# Designing an antibody Fv against a Halomonas DUF2835 protein

The starting design was an antibody Fv, with heavy (HC) and light (LC) variable domains, seated mainly on the strands of a DUF2835 domain-containing protein from Halomonas.

Target sequence: MPTIDVVINLHYDECLAYYEGRIANVRTRSVDGRWVIFPAEAIRKVINRDGVRGIYRLRFSEQGRFISIAPLNTR

Starting design: VH: QVQLQQSGAEVMKPGASVKISCKGTGYTFTFEWMEWVKQRPGHGLERIGEIFPYSGTTNYNEKFRGKATFTADKSSKTAYMQLSSLTSEDSAVYYCARLGSTLVFGLYWGQGTSVTVSS VL: DVLMTQTPLSLPVSLGDQASISCRSSQSLVDSSGDTYLEWYLQKPGQSPKLLIYKASNRYSGVPDRFSGSGSGTDFTLKISRVEAEDLGVYYCFQSFTPPLTFGGGTKLEIK

Predicted starting complex, target first:
Amino acid sequence: MPTIDVVINLHYDECLAYYEGRIANVRTRSVDGRWVIFPAEAIRKVINRDGVRGIYRLRFSEQGRFISIAPLNTR
Amino acid sequence: QVQLQQSGAEVMKPGASVKISCKGTGYTFTFEWMEWVKQRPGHGLERIGEIFPYSGTTNYNEKFRGKATFTADKSSKTAYMQLSSLTSEDSAVYYCARLGSTLVFGLYWGQGTSVTVSS
Amino acid sequence: DVLMTQTPLSLPVSLGDQASISCRSSQSLVDSSGDTYLEWYLQKPGQSPKLLIYKASNRYSGVPDRFSGSGSGTDFTLKISRVEAEDLGVYYCFQSFTPPLTFGGGTKLEIK
Repeated sequence: MPTIDVVINLHYDECLAYYEGRIANVRTRSVDGRWVIFPAEAIRKVINRDGVRGIYRLRFSEQGRFISIAPLNTR
Repeated sequence: QVQLQQSGAEVMKPGASVKISCKGTGYTFTFEWMEWVKQRPGHGLERIGEIFPYSGTTNYNEKFRGKATFTADKSSKTAYMQLSSLTSEDSAVYYCARLGSTLVFGLYWGQGTSVTVSS
Repeated sequence: DVLMTQTPLSLPVSLGDQASISCRSSQSLVDSSGDTYLEWYLQKPGQSPKLLIYKASNRYSGVPDRFSGSGSGTDFTLKISRVEAEDLGVYYCFQSFTPPLTFGGGTKLEIK
């Protein structure tokens, strides 16, 4: 099952904008430099008081569908 | 706020090496890509490459492979670019630039470091 | 690599004029979600570049509303509705769509 490790750096206020603004997707950088797009619903699974900030592992199906997100290193 | 403070101007002889520093404050240094950009007098902006301080991963423009070497020190929040085997072609202003947050992409620039290579 | 071509290379204006700067990319800069990854920077004399416009049309915080960006796919325009002295300098477009990230050649906005 394919995984990609990404950096996400969203302050709590920026995360609220996703909630209020109904933004469908997030675009960020992988740790190896590639651009990665995933559903904004993933943000809700990992948000905390400080937002979503750190390194996260994304899992995708072989067809490229988003499956899950998990923190690897957060501040 | 976010600040990128670069080291001072350098006057160098051909064949020498120089190391430019860029200290990043006001953001999470380890989790943001740092870009390096060259600007010769009368020329446009030329991207040299980038480093991700958390992992030390580097990506170089092939034109600069072997010329530029990037490193980063997480504890001092400082990125470095070393330029080797200097020639007059290396005389330029060099910028570090932080790539923006996930919501807003954009480069946020340091003040620039002038390198002059005189014969 | 994505080639970014700016025109004109030099744009002489009088203060108060409208200015229009063009940028063309060699491929579409639109991602699967419909966002466009084209940015505009201004480099004033003796200064580092500063972000003006991101995602083709969004003004960065603190940028005056006389600046506007527009464009489709591969053709982009930056407009200044009434040029002021502080607007003089070199304008660069920049694509953040795909590595390697690339700049346009620049357009110098200067007084006639």

Numbering is sequential along each chain, and binder residues carry HC or LC. All structures and binding outcomes here were computed, not measured.

In CDR-H3, HC Thr102, Leu103 and Phe105 covered a surface running from target Glu14 and Tyr18, both helical, to Arg27 and Trp35. HC Phe31, Phe52 and Tyr54 gathered around target Ile55, while HC Trp33 and Glu50 held target Arg29 through packing and a salt bridge. The light chain centered on target Arg27.

## CDR-H3 and its surroundings

With HC T28I/L103G, predicted affinity rose sharply, and this variant became the working design. In CDR-H1, HC Ile28 exchanged threonine's hydrogen bond to target Arg53 for packing against Arg53 and Arg75, whose long side chains offer nonpolar surface. In CDR-H3, HC Gly103 gave up leucine's contacts with target Leu10, Glu14 and Tyr18. Glycine may have let the loop settle differently, but neither change was tested alone.

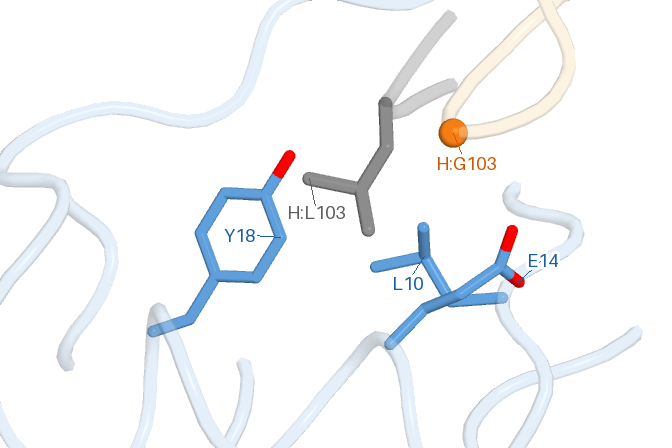
HC L103G near target Leu10, Glu14 and Tyr18, with the old side chain gray, the new residue orange and target residues blue. Dashes in these pictures mark polar contacts in a single prediction; some don't hold up in repeat predictions, and the text doesn't count them.

HC L99F with LC S96N underperformed badly in silico. HC Phe99 in CDR-H3 kept leucine's contact with target Arg29 and added Trp35, while LC Asn96 in CDR-L3 lost serine's backbone hydrogen bond to that tryptophan. HC Trp33 also left target Val31 and Asp32, so the added bulk may have displaced its neighbors.

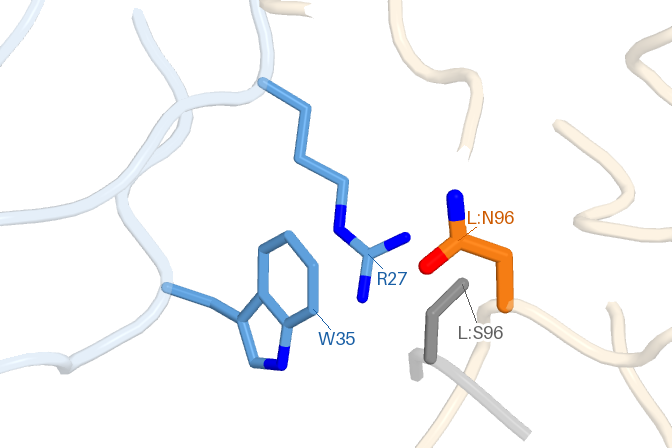
LC S96N with target Arg27 and Trp35.

HC W33F left predicted binding about the same and was not kept. The smaller CDR-H1 ring still lay against target Arg29 and Gly33 but no longer reached Val31 or Asp32, suggesting that those outer contacts contributed little.

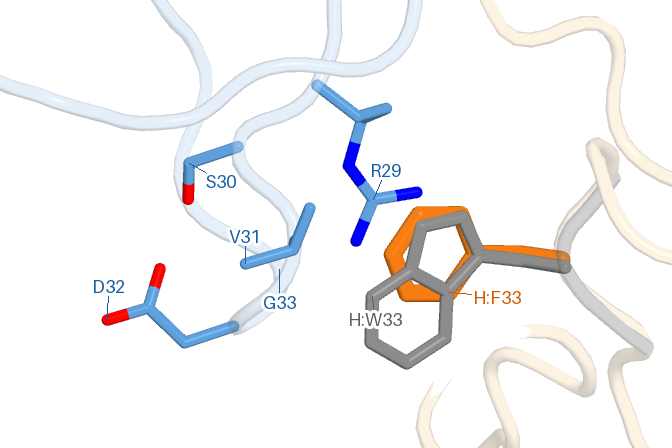
HC W33F beside target Arg29 through Gly33.

By the model, HC F52Y/G100D was far less likely to bind. HC Phe52 in CDR-H2 had rested among target Val7, Val31 and Ile55, and HC Gly100 in CDR-H3 had only grazed target Trp35. The variant could not be placed reliably, so there were no new contacts to explain the result.

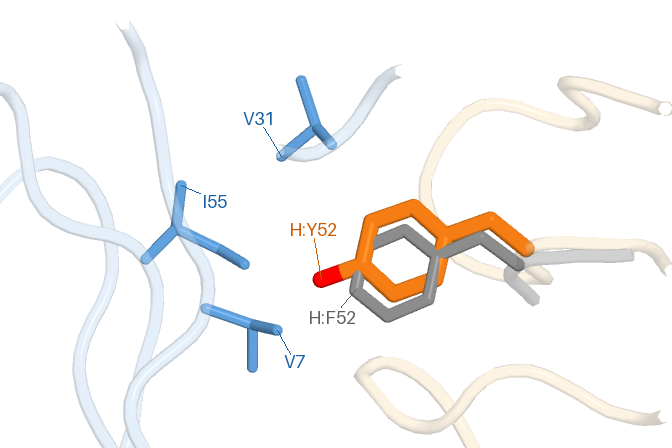
HC F52Y laid onto the earlier design's pose, with target Val7, Val31 and Ile55.

Predicted binding was stronger with HC G100R, which joined the working design. Where glycine had offered almost nothing, arginine formed a salt bridge with target Glu14 and a hydrogen bond to the backbone of target Asn9. Charge pairing probably helped, and the same glutamate may have repelled the aspartate tried earlier.

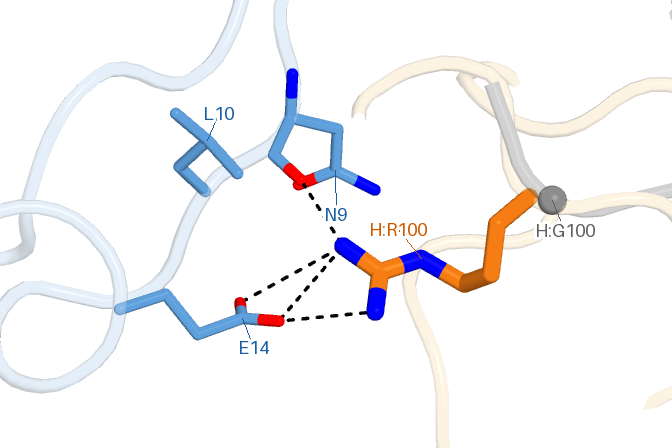
HC G100R with target Asn9, Leu10 and Glu14.

Next door, HC S101G lowered predicted affinity. Glycine preserved the backbone hydrogen bonds to target Thr28 and Arg29 but lost serine's contact with target Val7. That loss, or extra flexibility in a segment paired with a target strand, could account for the decline.

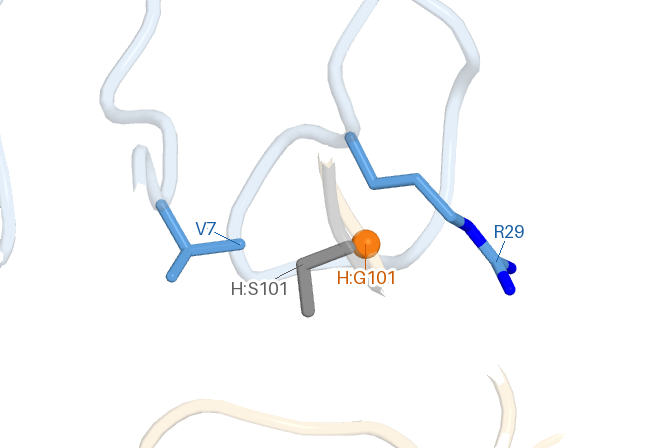
HC S101G with target Val7 and Arg29.

## CDR-H1 and the light-chain loops

The variant combining HC E32H and LC Y37W underperformed the working design in silico. Like the residues they replaced, HC His32 hydrogen-bonded to target Asn9 and LC Trp37 in CDR-L1 leaned on target Arg27. The cost seemed to fall on neighbors: HC Phe31 lost target Asn9 and Arg53, and HC Arg100 lost its bond to the Asn9 backbone.

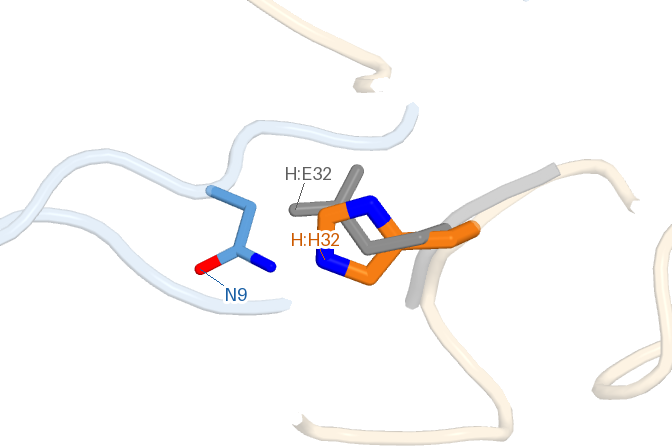
HC E32H with target Asn9.

Predicted binding was weaker for HC I28T/Y54E. HC Thr28 went back to hydrogen-bonding target Arg53, in place of isoleucine's packing against Arg53 and Arg75. In CDR-H2, HC Tyr54 had covered target Ile55 and bonded to Asn73, whereas glutamate found no lasting partner. Both changes removed nonpolar contact, and either could have been responsible.

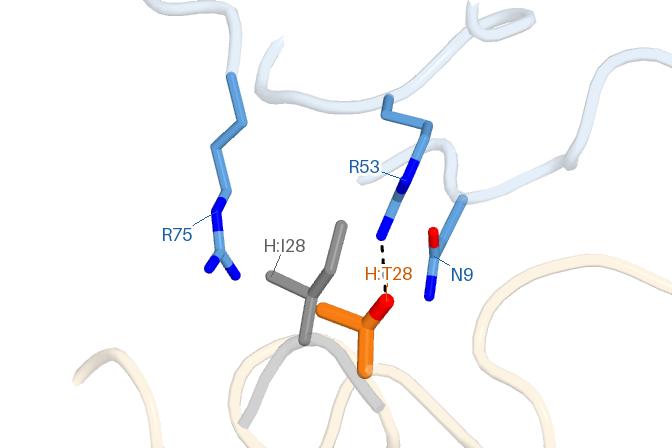
HC I28T with target Asn9, Arg53 and Arg75.

HC W33F, now tried alongside HC Arg100, again left predicted affinity essentially unchanged. Phenylalanine retained target Arg29 and Gly33 and let go of Asp32. Either aromatic ring appeared adequate, and the working design kept tryptophan.

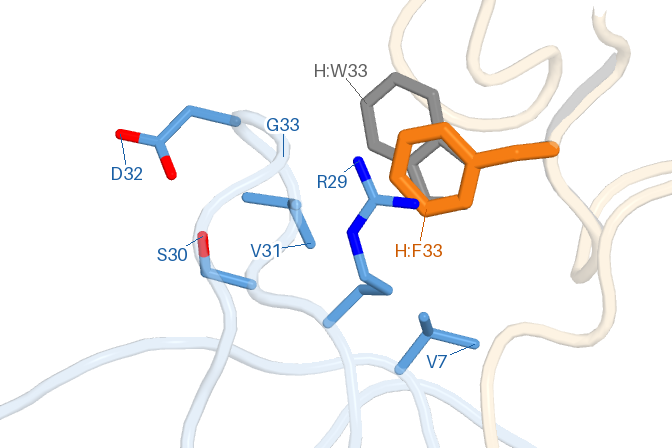
HC W33F with target Val7 and Arg29 through Gly33.

For HC E32I with LC Y37D, predicted affinity fell steeply. HC Ile32 still touched target Asn9 but could not make glutamate's hydrogen bond, and HC Phe31 came away from target Val7, Asn9 and Arg53. LC Asp37 stayed against target Arg27, as tyrosine had, and added a salt bridge. The new charge pair apparently could not offset the disruption in CDR-H1 or the missing ring.

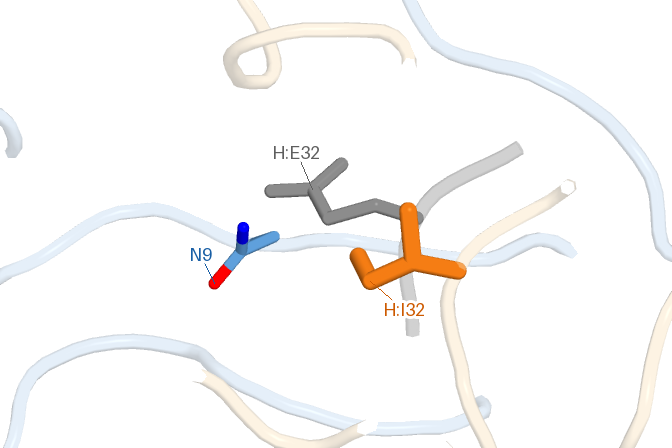
HC E32I with target Asn9.

HC I28T/R100S made predicted binding much weaker. HC Thr28 had no stable contact where isoleucine had met target Arg53 and Arg75. HC Ser100 merely brushed target Trp35, forfeiting arginine's links to Glu14 and Asn9, and HC Phe31 again lost target Val7, Asn9 and Arg53. The result fit the earlier benefit of arginine, though it did not separate the changes.

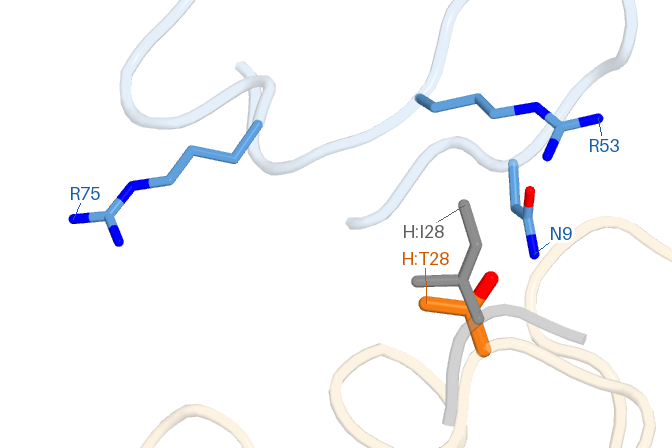
HC I28T with target Asn9, Arg53 and Arg75.

In CDR-L3, LC P99S/P100R outperformed the working design in silico and was carried forward. LC Pro99 had rested on target Trp35, while serine only skimmed Arg29, Gly33 and Trp35. Neither proline nor arginine at LC 100 engaged the target consistently. The contacts did not explain the gain, although replacing adjacent prolines may have relaxed the loop.

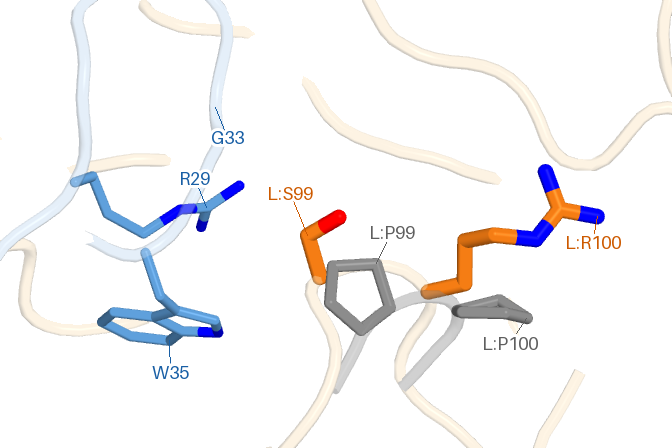
LC P99S/P100R with target Arg29, Gly33 and Trp35.

## The surfaces around target Ile55 and Trp35

HC F31N/Y54N was less likely to bind, by the model. HC Phe31 had spread across target Val7, Asn9, Arg53, Gly54 and Arg75, and HC Tyr54 had met target Ile55 and Asn73. Both asparagines made only glancing contact, suggesting that short polar side chains covered this surface poorly.

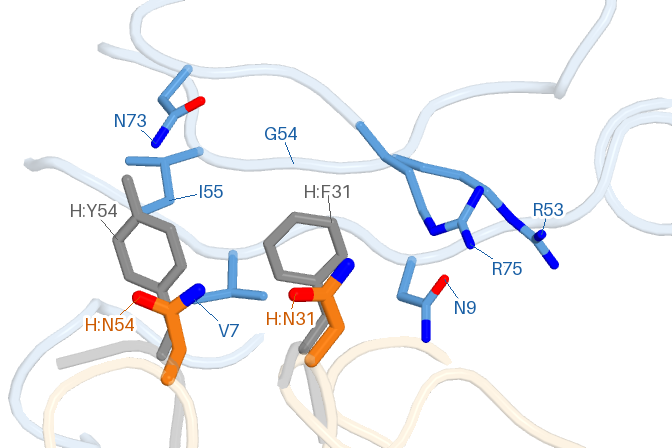
HC F31N/Y54N with target Val7, Asn9, Arg53, Gly54, Ile55, Asn73 and Arg75.

Predicted affinity fell with HC F52W/T57D in CDR-H2. HC Trp52 added target Val31 to phenylalanine's contacts with Val7 and Ile55. HC Asp57 lost threonine's faint contact with target Asp32, and HC Asn59 lost its hydrogen bond to that residue's backbone. Repulsion between the aspartates and crowding by the larger ring were both plausible causes.

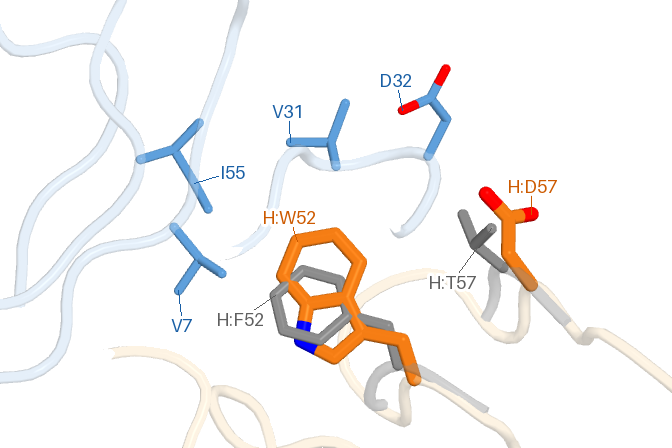
HC F52W/T57D with target Val7, Val31, Asp32 and Ile55.

HC F31L with LC Y37F roughly matched the working design in silico and was not adopted. HC Leu31 kept phenylalanine's partners apart from target Arg75, and LC Phe37 sat against target Arg27 as tyrosine had. This suggested that a sizable hydrophobic side chain sufficed at HC 31 and that the hydroxyl at LC 37 was dispensable.

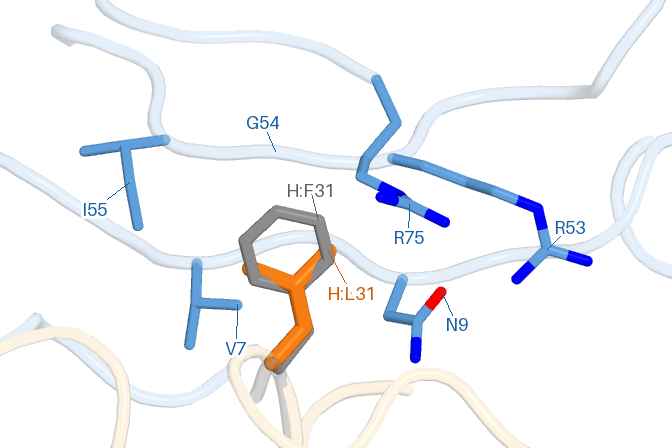
HC F31L with target Val7, Asn9, Arg53, Gly54, Ile55 and Arg75.

LC S99L weakened predicted binding. Leucine replaced serine's light contacts with packing against target Arg34 and Trp35, but HC Trp33 and HC Asn59 both lost hold of target Asp32. Filling this space may have shifted the heavy chain on the neighboring target loop.

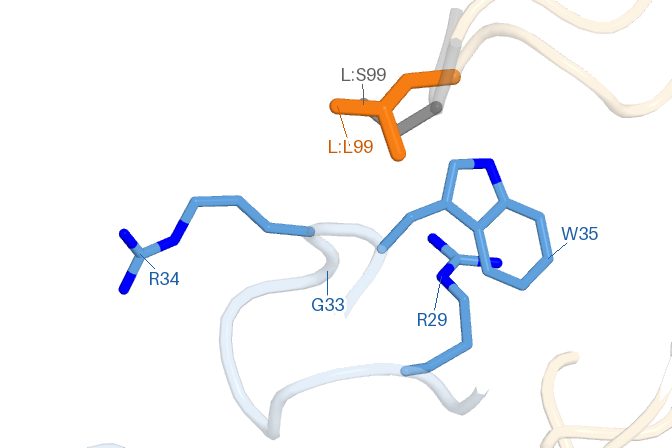
LC S99L with target Arg29, Gly33, Arg34 and Trp35.

With HC F52V, the Fv was less likely to bind, according to the model. Valine lost phenylalanine's contacts with target Val7 and Ile55 and scarcely reached Val31, and HC Tyr54 no longer lay against target Asn73. Valine was probably too short to span this hydrophobic patch.

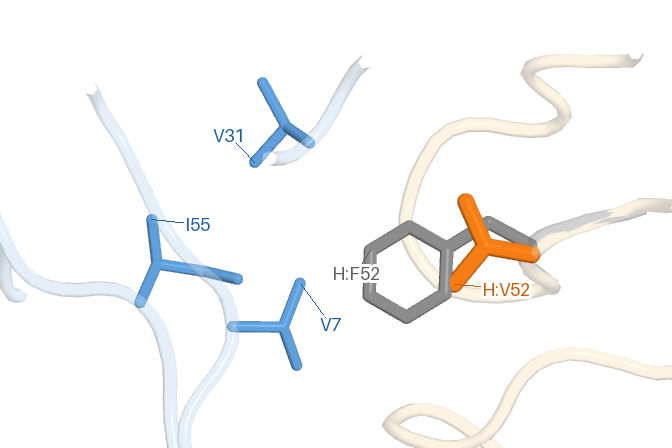
HC F52V with target Val7, Val31 and Ile55.

## The whole interface

The best design overall carried HC T28I/G100R/L103G and LC P99S/P100R. Its predicted binding was far stronger than that of the starting design, and its interface was modelled with confidence.

Final design: VH: QVQLQQSGAEVMKPGASVKISCKGTGYIFTFEWMEWVKQRPGHGLERIGEIFPYSGTTNYNEKFRGKATFTADKSSKTAYMQLSSLTSEDSAVYYCARLRSTGVFGLYWGQGTSVTVSS VL: DVLMTQTPLSLPVSLGDQASISCRSSQSLVDSSGDTYLEWYLQKPGQSPKLLIYKASNRYSGVPDRFSGSGSGTDFTLKISRVEAEDLGVYYCFQSFTSRLTFGGGTKLEIK

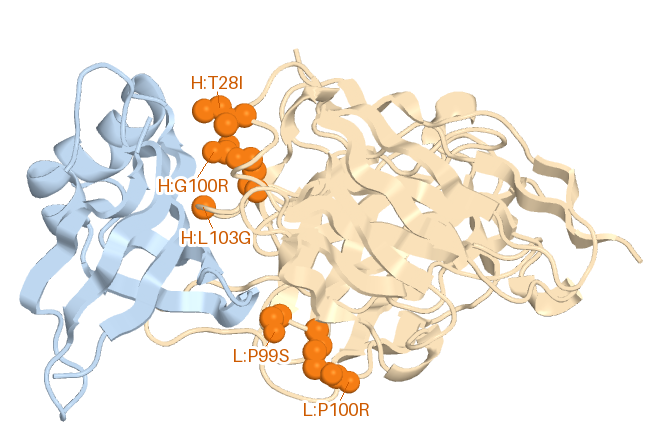
The final complex, with the target pale blue, the binder pale orange and side chains that differ from the start as orange spheres.

The predictions favored a CDR-H3 that combined charge pairing with backbone hydrogen bonds. HC Arg100, the only change shown to help on its own, engaged target Glu14 and Asn9. HC Ser101, Thr102 and Gly103 bonded along target Arg27 to Arg29, with serine preferred to glycine at HC 101.

Around target Val7, Arg53 and Ile55, they favored hydrophobic cover: isoleucine at HC 28, phenylalanine or leucine at HC 31, phenylalanine at HC 52 and tyrosine at HC 54, with HC Glu32 bonding to target Asn9. Target Arg29 was served by tryptophan or phenylalanine at HC 33 beside HC Glu50, which was never varied. Target Arg27 was served by tyrosine or phenylalanine at LC 37 and by backbone hydrogen bonds involving LC Ser96 and Phe97. Many of these preferences rested on paired changes.

The predictions argued against valine at HC 52 and against leucine in place of serine at LC 99. Less directly, they disfavored acidic residues at HC 54, 57 and 100, short polar replacements for the contacting rings, and added bulk at HC 99 or LC 37. A new contact generally did not pay in the model when established ones were lost around target Asn9 or Asp32.